User: The target is a secretion system C-terminal sorting domain-containing protein from Candidatus Desantisbacteria, or possibly one domain of it: MAIPYSDIGNINENTLMLYTFNETTGNWEEVPNCWVDTTHNIIYGTLTLTHFTLIAPLVSITFAPTNNDAYCYPNPWEKNDPKQGGSYIYFANVSQGSTIKIYNIAGEEIDKINVTECPQKWDISNKNIASGIYIYLITNDQNQKATGKIGIIK

The starting design is a 67-residue minibinder: SEAERRAEAERLIALGAEAIALQLGVPVRDLTITVERRRDGDRNYYEAIIKHRPNAPRGFYLYMYDN

A model of the two together, with the target as the first chain:
């Protein structure tokens, strides 16, 4: 099955998966053998359709095996974008049981998030966080580490 | 009936739109949704195009097929 996509915003298209919605469980289920053709903007997957089925491309909602492909969105986060709903930054492709630490450019830890969901949300609206560049460090129980940068514009 | 199938497709499209809104970090009410019934050979399906802004050049595509 081949599904086109085009309006992905700040989402890394290589992290898209194809999902079907299971109405009985109320859960999204990952389509097997997903891969993304970034040249033609198409997601492939193996589907056997037995009933009327909603099929959607989503950022992976299952924990990743490692944090190697972890990233955050929106990046930059912009307070005054009227189409940016809410005060959350999301960490995609995070591994289960990881800890995310946020540092300012001076190297001070300003926040810590325990990963309990994927994508893991981070609420910045109720925090005294100034506009600027921040660094995240994700560490799991096996001392595997990943880092990246966050732009915040308040 | 065709009306019943379209109503079901629109219900499922609403669920997909909420998932897309969450992925984009925007309210679902800010999404523009266009739904068309299409045929590919002997197979009927619904295609929904979901855009974050009404005039955006880009959109997410959702499909609903049956056997």
């Amino acid at each position: 099955m081949a599904i086109p996509y085009s309006d992905i915003g700040n989402i890394n298209e290589n992290t898209l998966m194809l999902y079907t919605f299971n109405e009985t469980t109320g859960n999204w289920e990952e389509v097997p053998n997903c891969w993304v053709d970034t040249t033609h903007n198409i997601i492939y997957g193996t589907l056997t359709l037995t009933h009327f089925t909603l099929i959607a491309p989503l950022v992976s909602i299952t924990f990743a095996p490692t944090n190697n492909d972890a990233y955050c969105y929106p990046n930059p986060w912009e307070k005054n974008d009227p189409k940016q709903g809410g005060s959350y930054i999301y960490f995609a492709n995070v591994s289960q049981g990881s800890t995310i630490k946020i540092y300012n450019i001076a190297g001070e830890e300003i926040d810590k998030i325990n990963v309990t969901e994927c994508p893991q949300k981070w609420d910045i609206s109720n925090k005294n966080i100034a506009s600027g560049i921040y660094i995240y460090l994700i560490t799991n129980d096996q001392n595997q580490k990943a880092t990246g940068k966050i732009g915040i514009i308040k | 009936s065709e009306a019943e199938r379209r109503a079901e497709a629109e219900r499922l499209i609403a669920l997909g739109a909420e998932a897309i809104a969450l992925q984009l970090g925007v309210p679902v009410r800010d999404l523009t949704i266009t739904v068309e019934r299409r045929r590919d050979g002997d197979r009927n399906y619904y295609e929904a195009i979901i855009k974050h802004r009404p005039n955006a050049p880009r959109g997410f595509y959702l499909y609903m097929y049956d056997n």

Where do they meet?

Expert: The binder's first helix lies across target Phe52, Leu54, Phe21, Trp28 and Leu58. Its third strand runs beside the target's N-terminal residues and makes backbone hydrogen bonds with target Ile55. All structures here are computed, and every effect on binding is a prediction from how the modelled interface scores, not a measurement.

User: What do p.Ala19Met and p.Asn67Leu do to the binder?

Expert: Their predicted effect is positive, and both are carried forward. In the first helix, Met19 meets target Trp28 and Leu58 as alanine does, but offers more nonpolar surface. At the C-terminus, Leu67 gives up a hydrogen bond to the backbone of target Leu49, still touches Leu49 and Thr50, and adds His51. Either substitution could explain the gain.

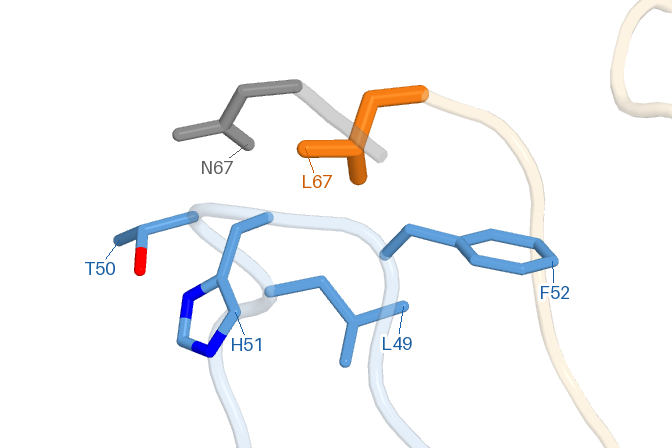
Position 67 in p.Asn67Leu beside target Leu49, Thr50, His51 and Phe52, with the old side chain gray, the new one orange and target residues blue. The close-ups each come from a single predicted structure, whose polar contacts are dashed; some don't hold up in repeat predictions, and the text doesn't count them.

User: From this best design so far, what about p.Tyr46Asp?

Expert: It is far inferior by the score. Tyr46, on the binder's second strand, rests against target Phe52, and with aspartate the complex cannot be modelled reliably. A small charged group is probably a poor neighbour for that ring.

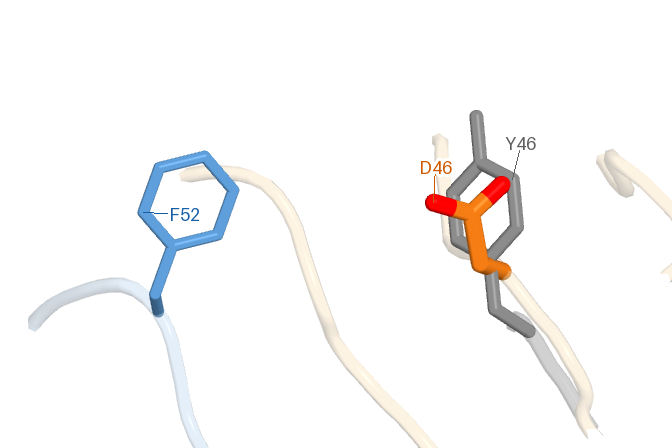
The p.Tyr46Asp substitution near target Phe52.

User: And p.Tyr65Lys with p.Leu67Phe?

Expert: The predicted effect is strongly negative. On the third strand, Lys65 keeps target Leu49 and gains backbone hydrogen bonding with Thr53, but loses the tyrosine's contacts with target Met1 and Ile3. Phe67 only grazes target Thr50 and Phe52. Both positions shed nonpolar contacts, so both are suspects.

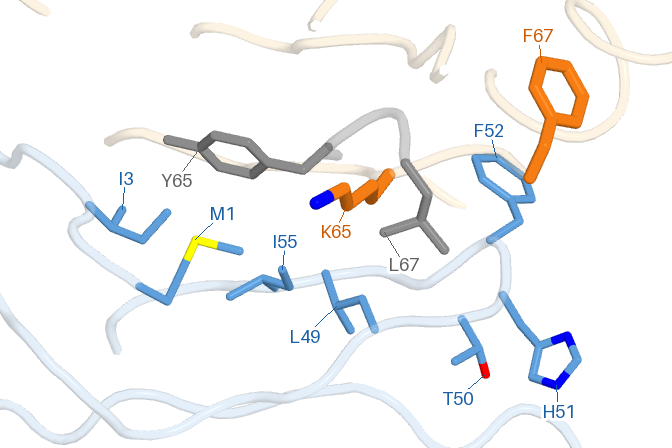
The p.Tyr65Lys and p.Leu67Phe substitutions with target Met1, Ile3, Leu49 to Phe52, and Ile55.

User: How does p.Tyr46Trp with p.Leu67Asp fare?

Expert: This pair is also far inferior by the score, and yields no trustworthy arrangement. Tryptophan may crowd target Phe52, or aspartate may suit target Leu49 poorly, but this step cannot separate the two.

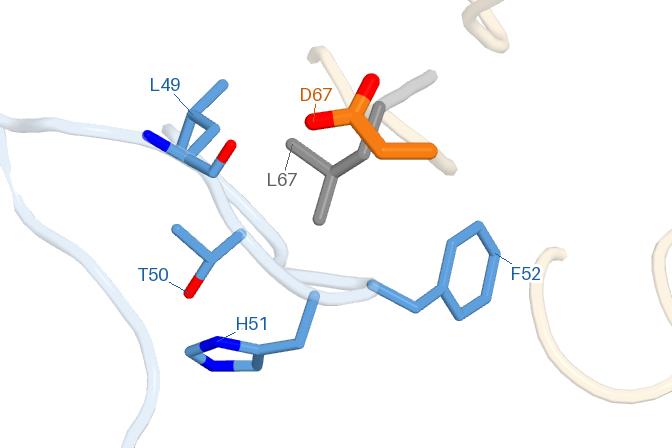
The p.Leu67Asp substitution beside target Leu49 to Phe52.

User: What happens with p.Arg5Phe?

Expert: It has a large negative predicted effect. Arg5, early in the binder's helix, touches target Phe52. A second ring might seem a natural partner, yet the variant's placement becomes uncertain, leaving no contacts to explain why.

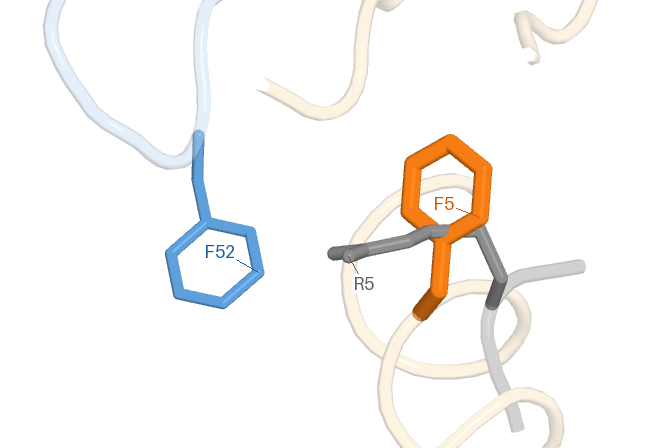
The p.Arg5Phe substitution near target Phe52.

User: And p.Leu67Ser?

Expert: Serine is inferior by the score. It keeps target Thr50 and His51 but no longer reaches Leu49, and binder Arg5 loses target Phe52. This suggests that side-chain length helps at position 67.

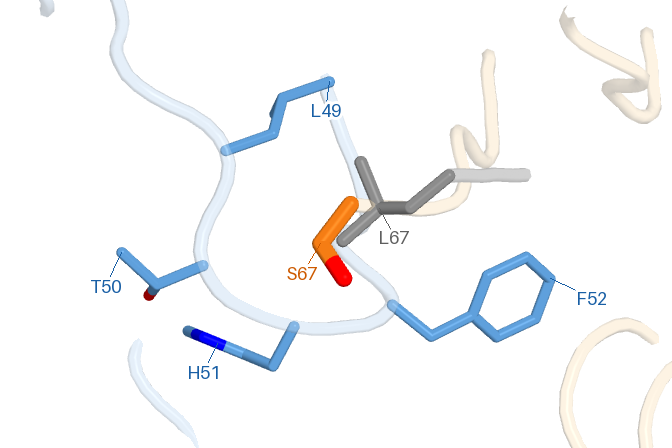
The p.Leu67Ser substitution beside target Leu49 to Phe52.

User: What about p.Glu8Ala with p.Met64Tyr?

Expert: Together they have a strongly negative predicted effect. Ala8 in the helix makes no lasting contact, and Tyr64 on the third strand trades target Phe52 for Thr53 while keeping Leu54. Binder Ala9, Leu12 and Tyr46 also lose target Phe52, although Leu12 picks up target Phe21. The cluster around Phe52 comes apart, which probably explains the drop.

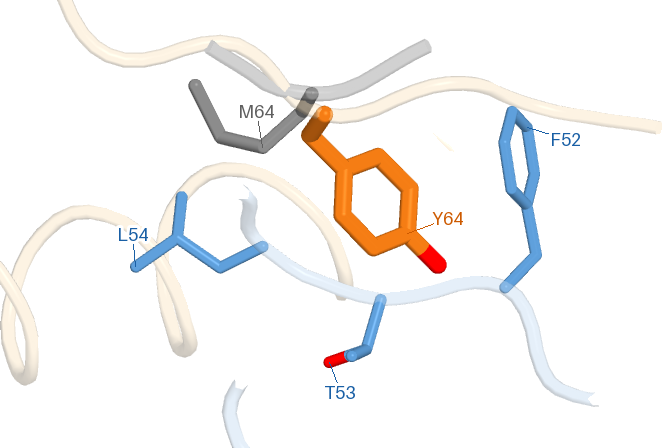
The p.Met64Tyr substitution with target Phe52, Thr53 and Leu54.

User: How does p.Tyr61Phe compare?

Expert: By the score, it is inferior. Either ring at this third-strand position touches target Ser6, so the contacts do not explain the result. The missing hydroxyl may matter beside this polar residue.

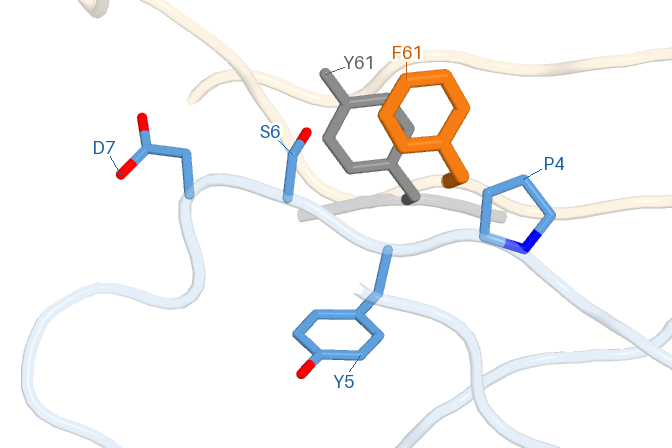
The p.Tyr61Phe substitution along target Pro4 to Asp7.

User: And p.Val26Ala with p.Met64Phe?

Expert: The predicted effect is negative. Loop residue Val26 touches target Gly85, whereas alanine only brushes Gln84. Phe64 keeps target Phe52 and Leu54, but the binder shifts. Its Leu22 and Gln23 find new partners, while its Gly25 loses a hydrogen bond to target Tyr90, and its Ala9 and Tyr46 again leave target Phe52. A ring may fit position 64 less well than flexible methionine, though neither ring is tested alone.

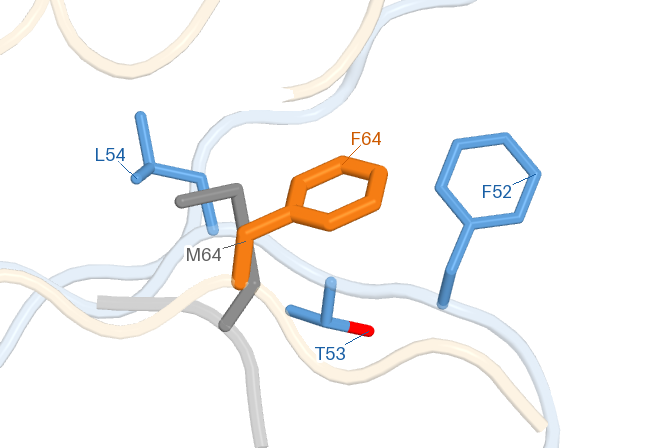
The p.Met64Phe substitution with target Phe52, Thr53 and Leu54.

User: What comes of p.Tyr63Pro with p.Leu67Asp?

Expert: This variant is inferior by the score. Pro63 retains target Ile3 and backbone bonding with Ile55 on the neighbouring strand, but loses the tyrosine's contact and hydrogen bond with target Pro4. Asp67 bonds to the backbone of target His51 but, like serine, misses Leu49. Either loss could be responsible.

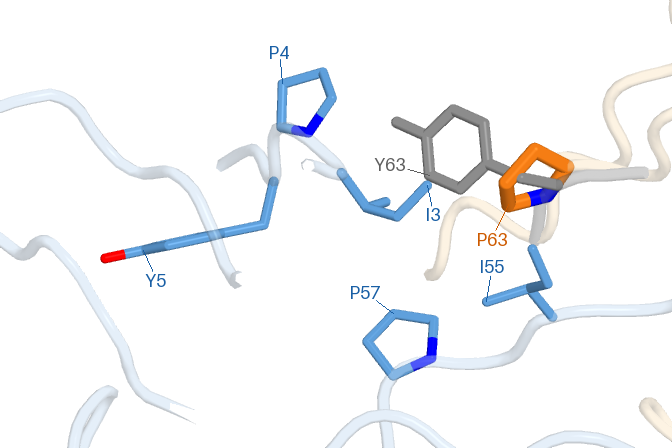
The p.Tyr63Pro substitution among target Ile3, Pro4, Tyr5, Ile55 and Pro57.

User: What does p.Leu15Ile do?

Expert: Its predicted effect is positive, so it joins the best design so far. Leucine at this helix position touches target Phe21, while isoleucine reaches both Phe21 and Leu54. Its different branching seems to fit this hydrophobic patch better, even though binder His52 loses target Gly85 and binder Tyr65 loses target Ile3.

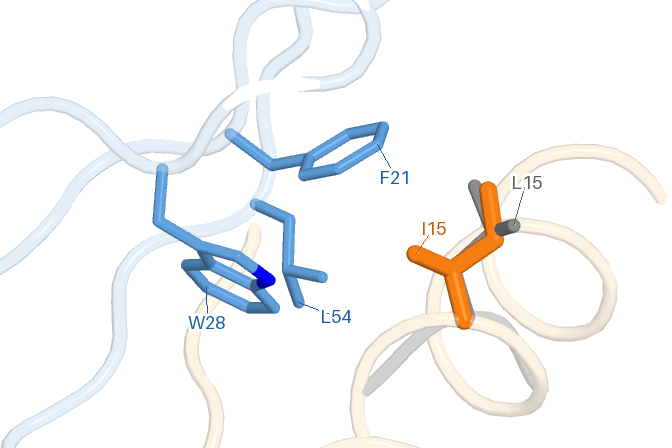
The p.Leu15Ile substitution with target Phe21, Trp28 and Leu54.

User: And p.Leu12Asp with p.Asp66Asn?

Expert: The pair is far inferior by the score. In the helix, Leu12 contacts target Glu23, Phe52 and Leu54. Aspartate gives up that packing and puts a negative charge near Glu23, whose salt bridge with binder Arg11 disappears. Asn66 loses only a faint contact with target Phe52, so position 12 is the likelier cause.

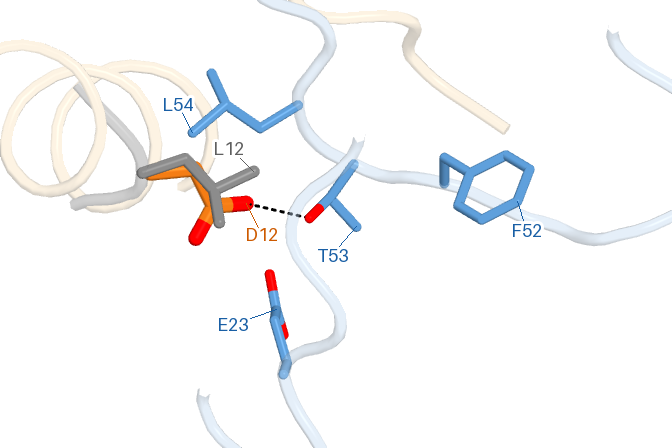
The p.Leu12Asp substitution with target Glu23, Phe52, Thr53 and Leu54.

User: What about p.Met19Phe with p.Tyr63Phe?

Expert: The predicted effect is large and negative, with no dependable model of the complex. Phe19 may be too rigid beside target Trp28 and Leu58, and Phe63 lacks the hydroxyl that presumably bonds to the backbone of target Pro4. Their shares are unknown.

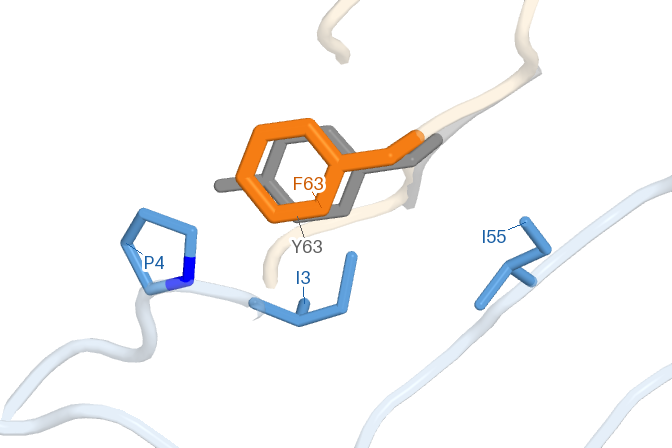
The p.Tyr63Phe variant laid onto the earlier design's pose, with target Ile3, Pro4 and Ile55.

User: How do p.Glu8Ile and p.Tyr61Gln fare?

Expert: They are about level by the score and are not kept. Ile8 retains target Phe52 and removes a like charge near target Glu23. Gln61 hydrogen-bonds to the backbone of target Tyr5 and Ser6, where tyrosine simply rests against them. However, binder Leu12 loses target Phe52, so gains and losses may cancel.

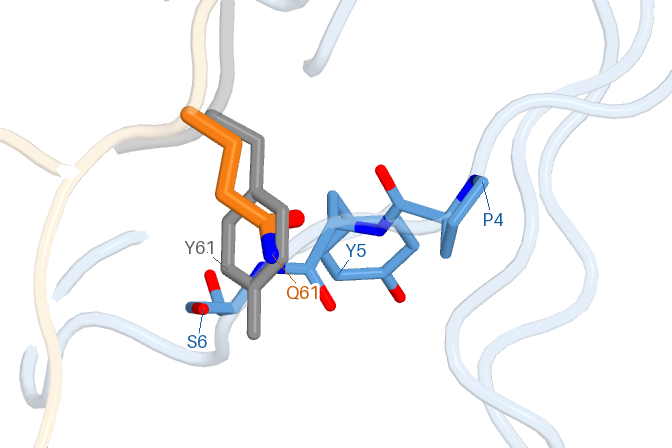
The p.Tyr61Gln substitution beside target Pro4, Tyr5 and Ser6.

User: And p.Leu22Trp with p.Phe60Arg?

Expert: This design is superior by the score, and both substitutions are carried forward. Late in the helix, Trp22 keeps the backbone hydrogen bond to target Tyr90, and its broad ring adds target Glu117, Pro119 and Lys121. Arg60, on the third strand, touches target Ile8 just as phenylalanine does. The added surface points to tryptophan, but no variant isolates it.

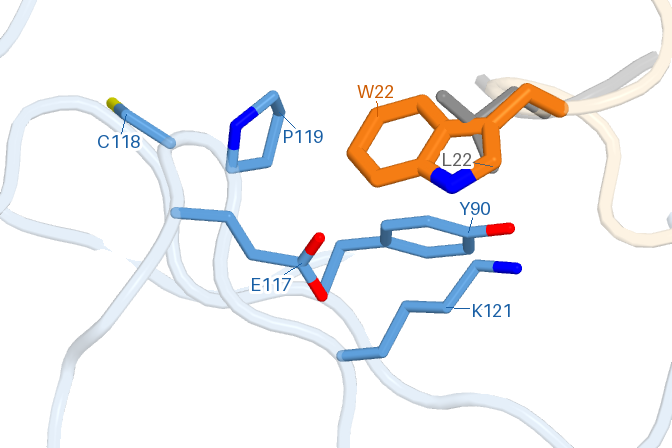
The p.Leu22Trp substitution with target Tyr90, Glu117, Cys118, Pro119 and Lys121.

User: What does p.Leu67Arg change?

Expert: The predicted effect is neutral, and leucine stays. Both residues touch target Leu49 and Thr50. Arginine's long aliphatic stem can probably stand in for leucine, so charge as such seems tolerable here.

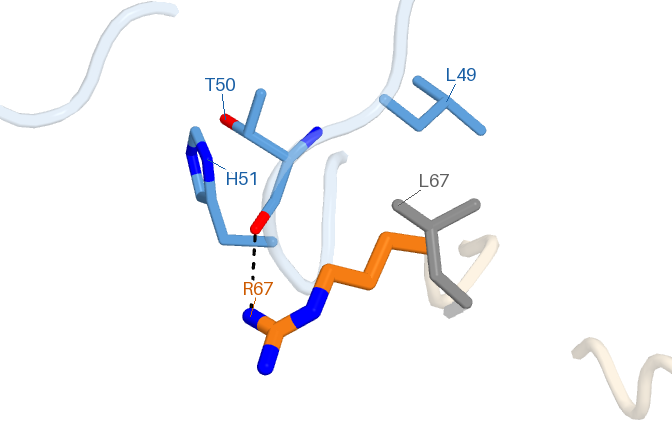
The p.Leu67Arg substitution beside target Leu49, Thr50 and His51.

User: What about p.Tyr63Met with p.Leu67Asp?

Expert: That combination is inferior by the score. Met63 keeps target Pro4 and backbone bonding with Ile55, but loses target Ile3 and the hydrogen bond to Pro4. Asp67 again misses target Leu49 and only skims Thr50 and His51. A new hydrogen bond from binder Arg53 to the backbone of target Asp81 apparently does not compensate.

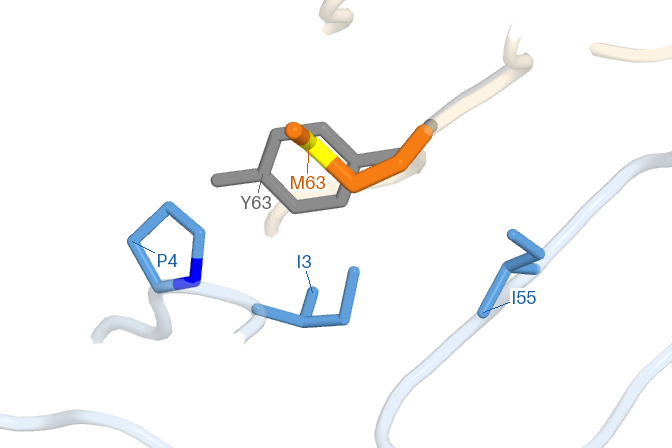
The p.Tyr63Met substitution with target Ile3, Pro4 and Ile55.

User: And p.Asp66Met?

Expert: It is essentially tied by the score, so aspartate remains. Both side chains touch target Phe52 from the binder's tail, suggesting that this position is fairly permissive.

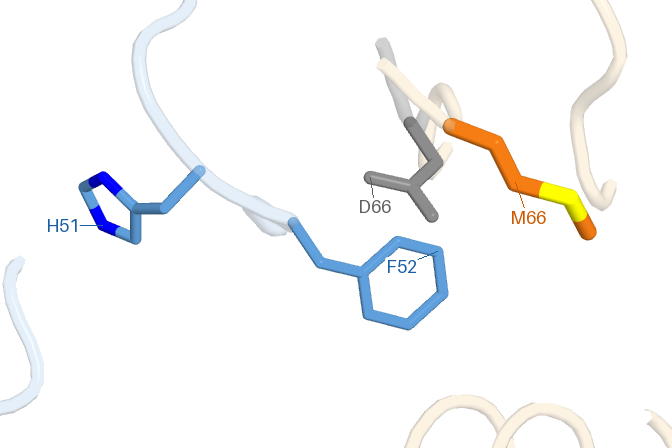
The p.Asp66Met substitution beside target His51 and Phe52.

User: Which design is best overall?

Expert: The one carrying p.Leu15Ile, p.Ala19Met, p.Leu22Trp, p.Phe60Arg and p.Asn67Leu. It is far superior to the start by the score, and its interface is predicted with confidence.

Its sequence is: SEAERRAEAERLIAIGAEMIAWQLGVPVRDLTITVERRRDGDRNYYEAIIKHRPNAPRGRYLYMYDL

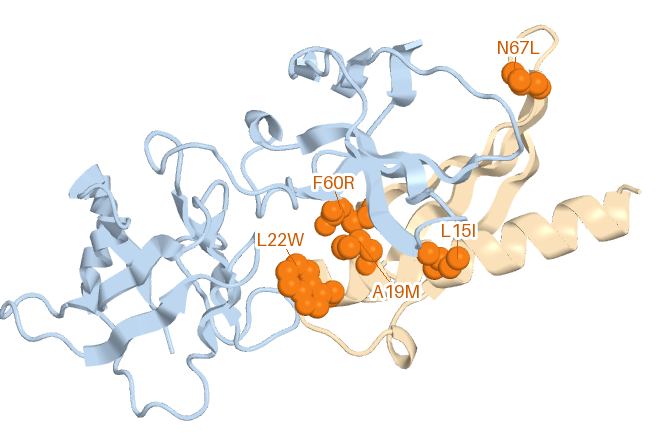
The final complex, with the target pale blue, the binder pale orange and side chains that differ from the start as orange spheres.

User: What does this target want from a binder?

Expert: The predictions favor close packing around target Phe52 and Leu54, supplied by binder Arg5, Leu12, Tyr46 and Met64. Along the helix, they favor isoleucine at 15 against target Phe21 and Leu54. Methionine at 19 against target Trp28 and Leu58, and tryptophan at 22 against target Pro119, also look useful, though each arrives with another substitution.

On the binder's third strand, they favor backbone pairing with target Ile55, tyrosines at 63 and 65 against the target's N-terminal residues, and probably a polar group at 61. Position 67 seems to need a long, flexible side chain that reaches target Leu49.

They disfavor aspartate at binder position 46, phenylalanine at 5 or 61, and serine at 67. On evidence from paired substitutions only, they also argue against aspartate at 12 or 67 and rings at 19 or 64. Extra bulk around target Phe52 brings no predicted gain in these steps.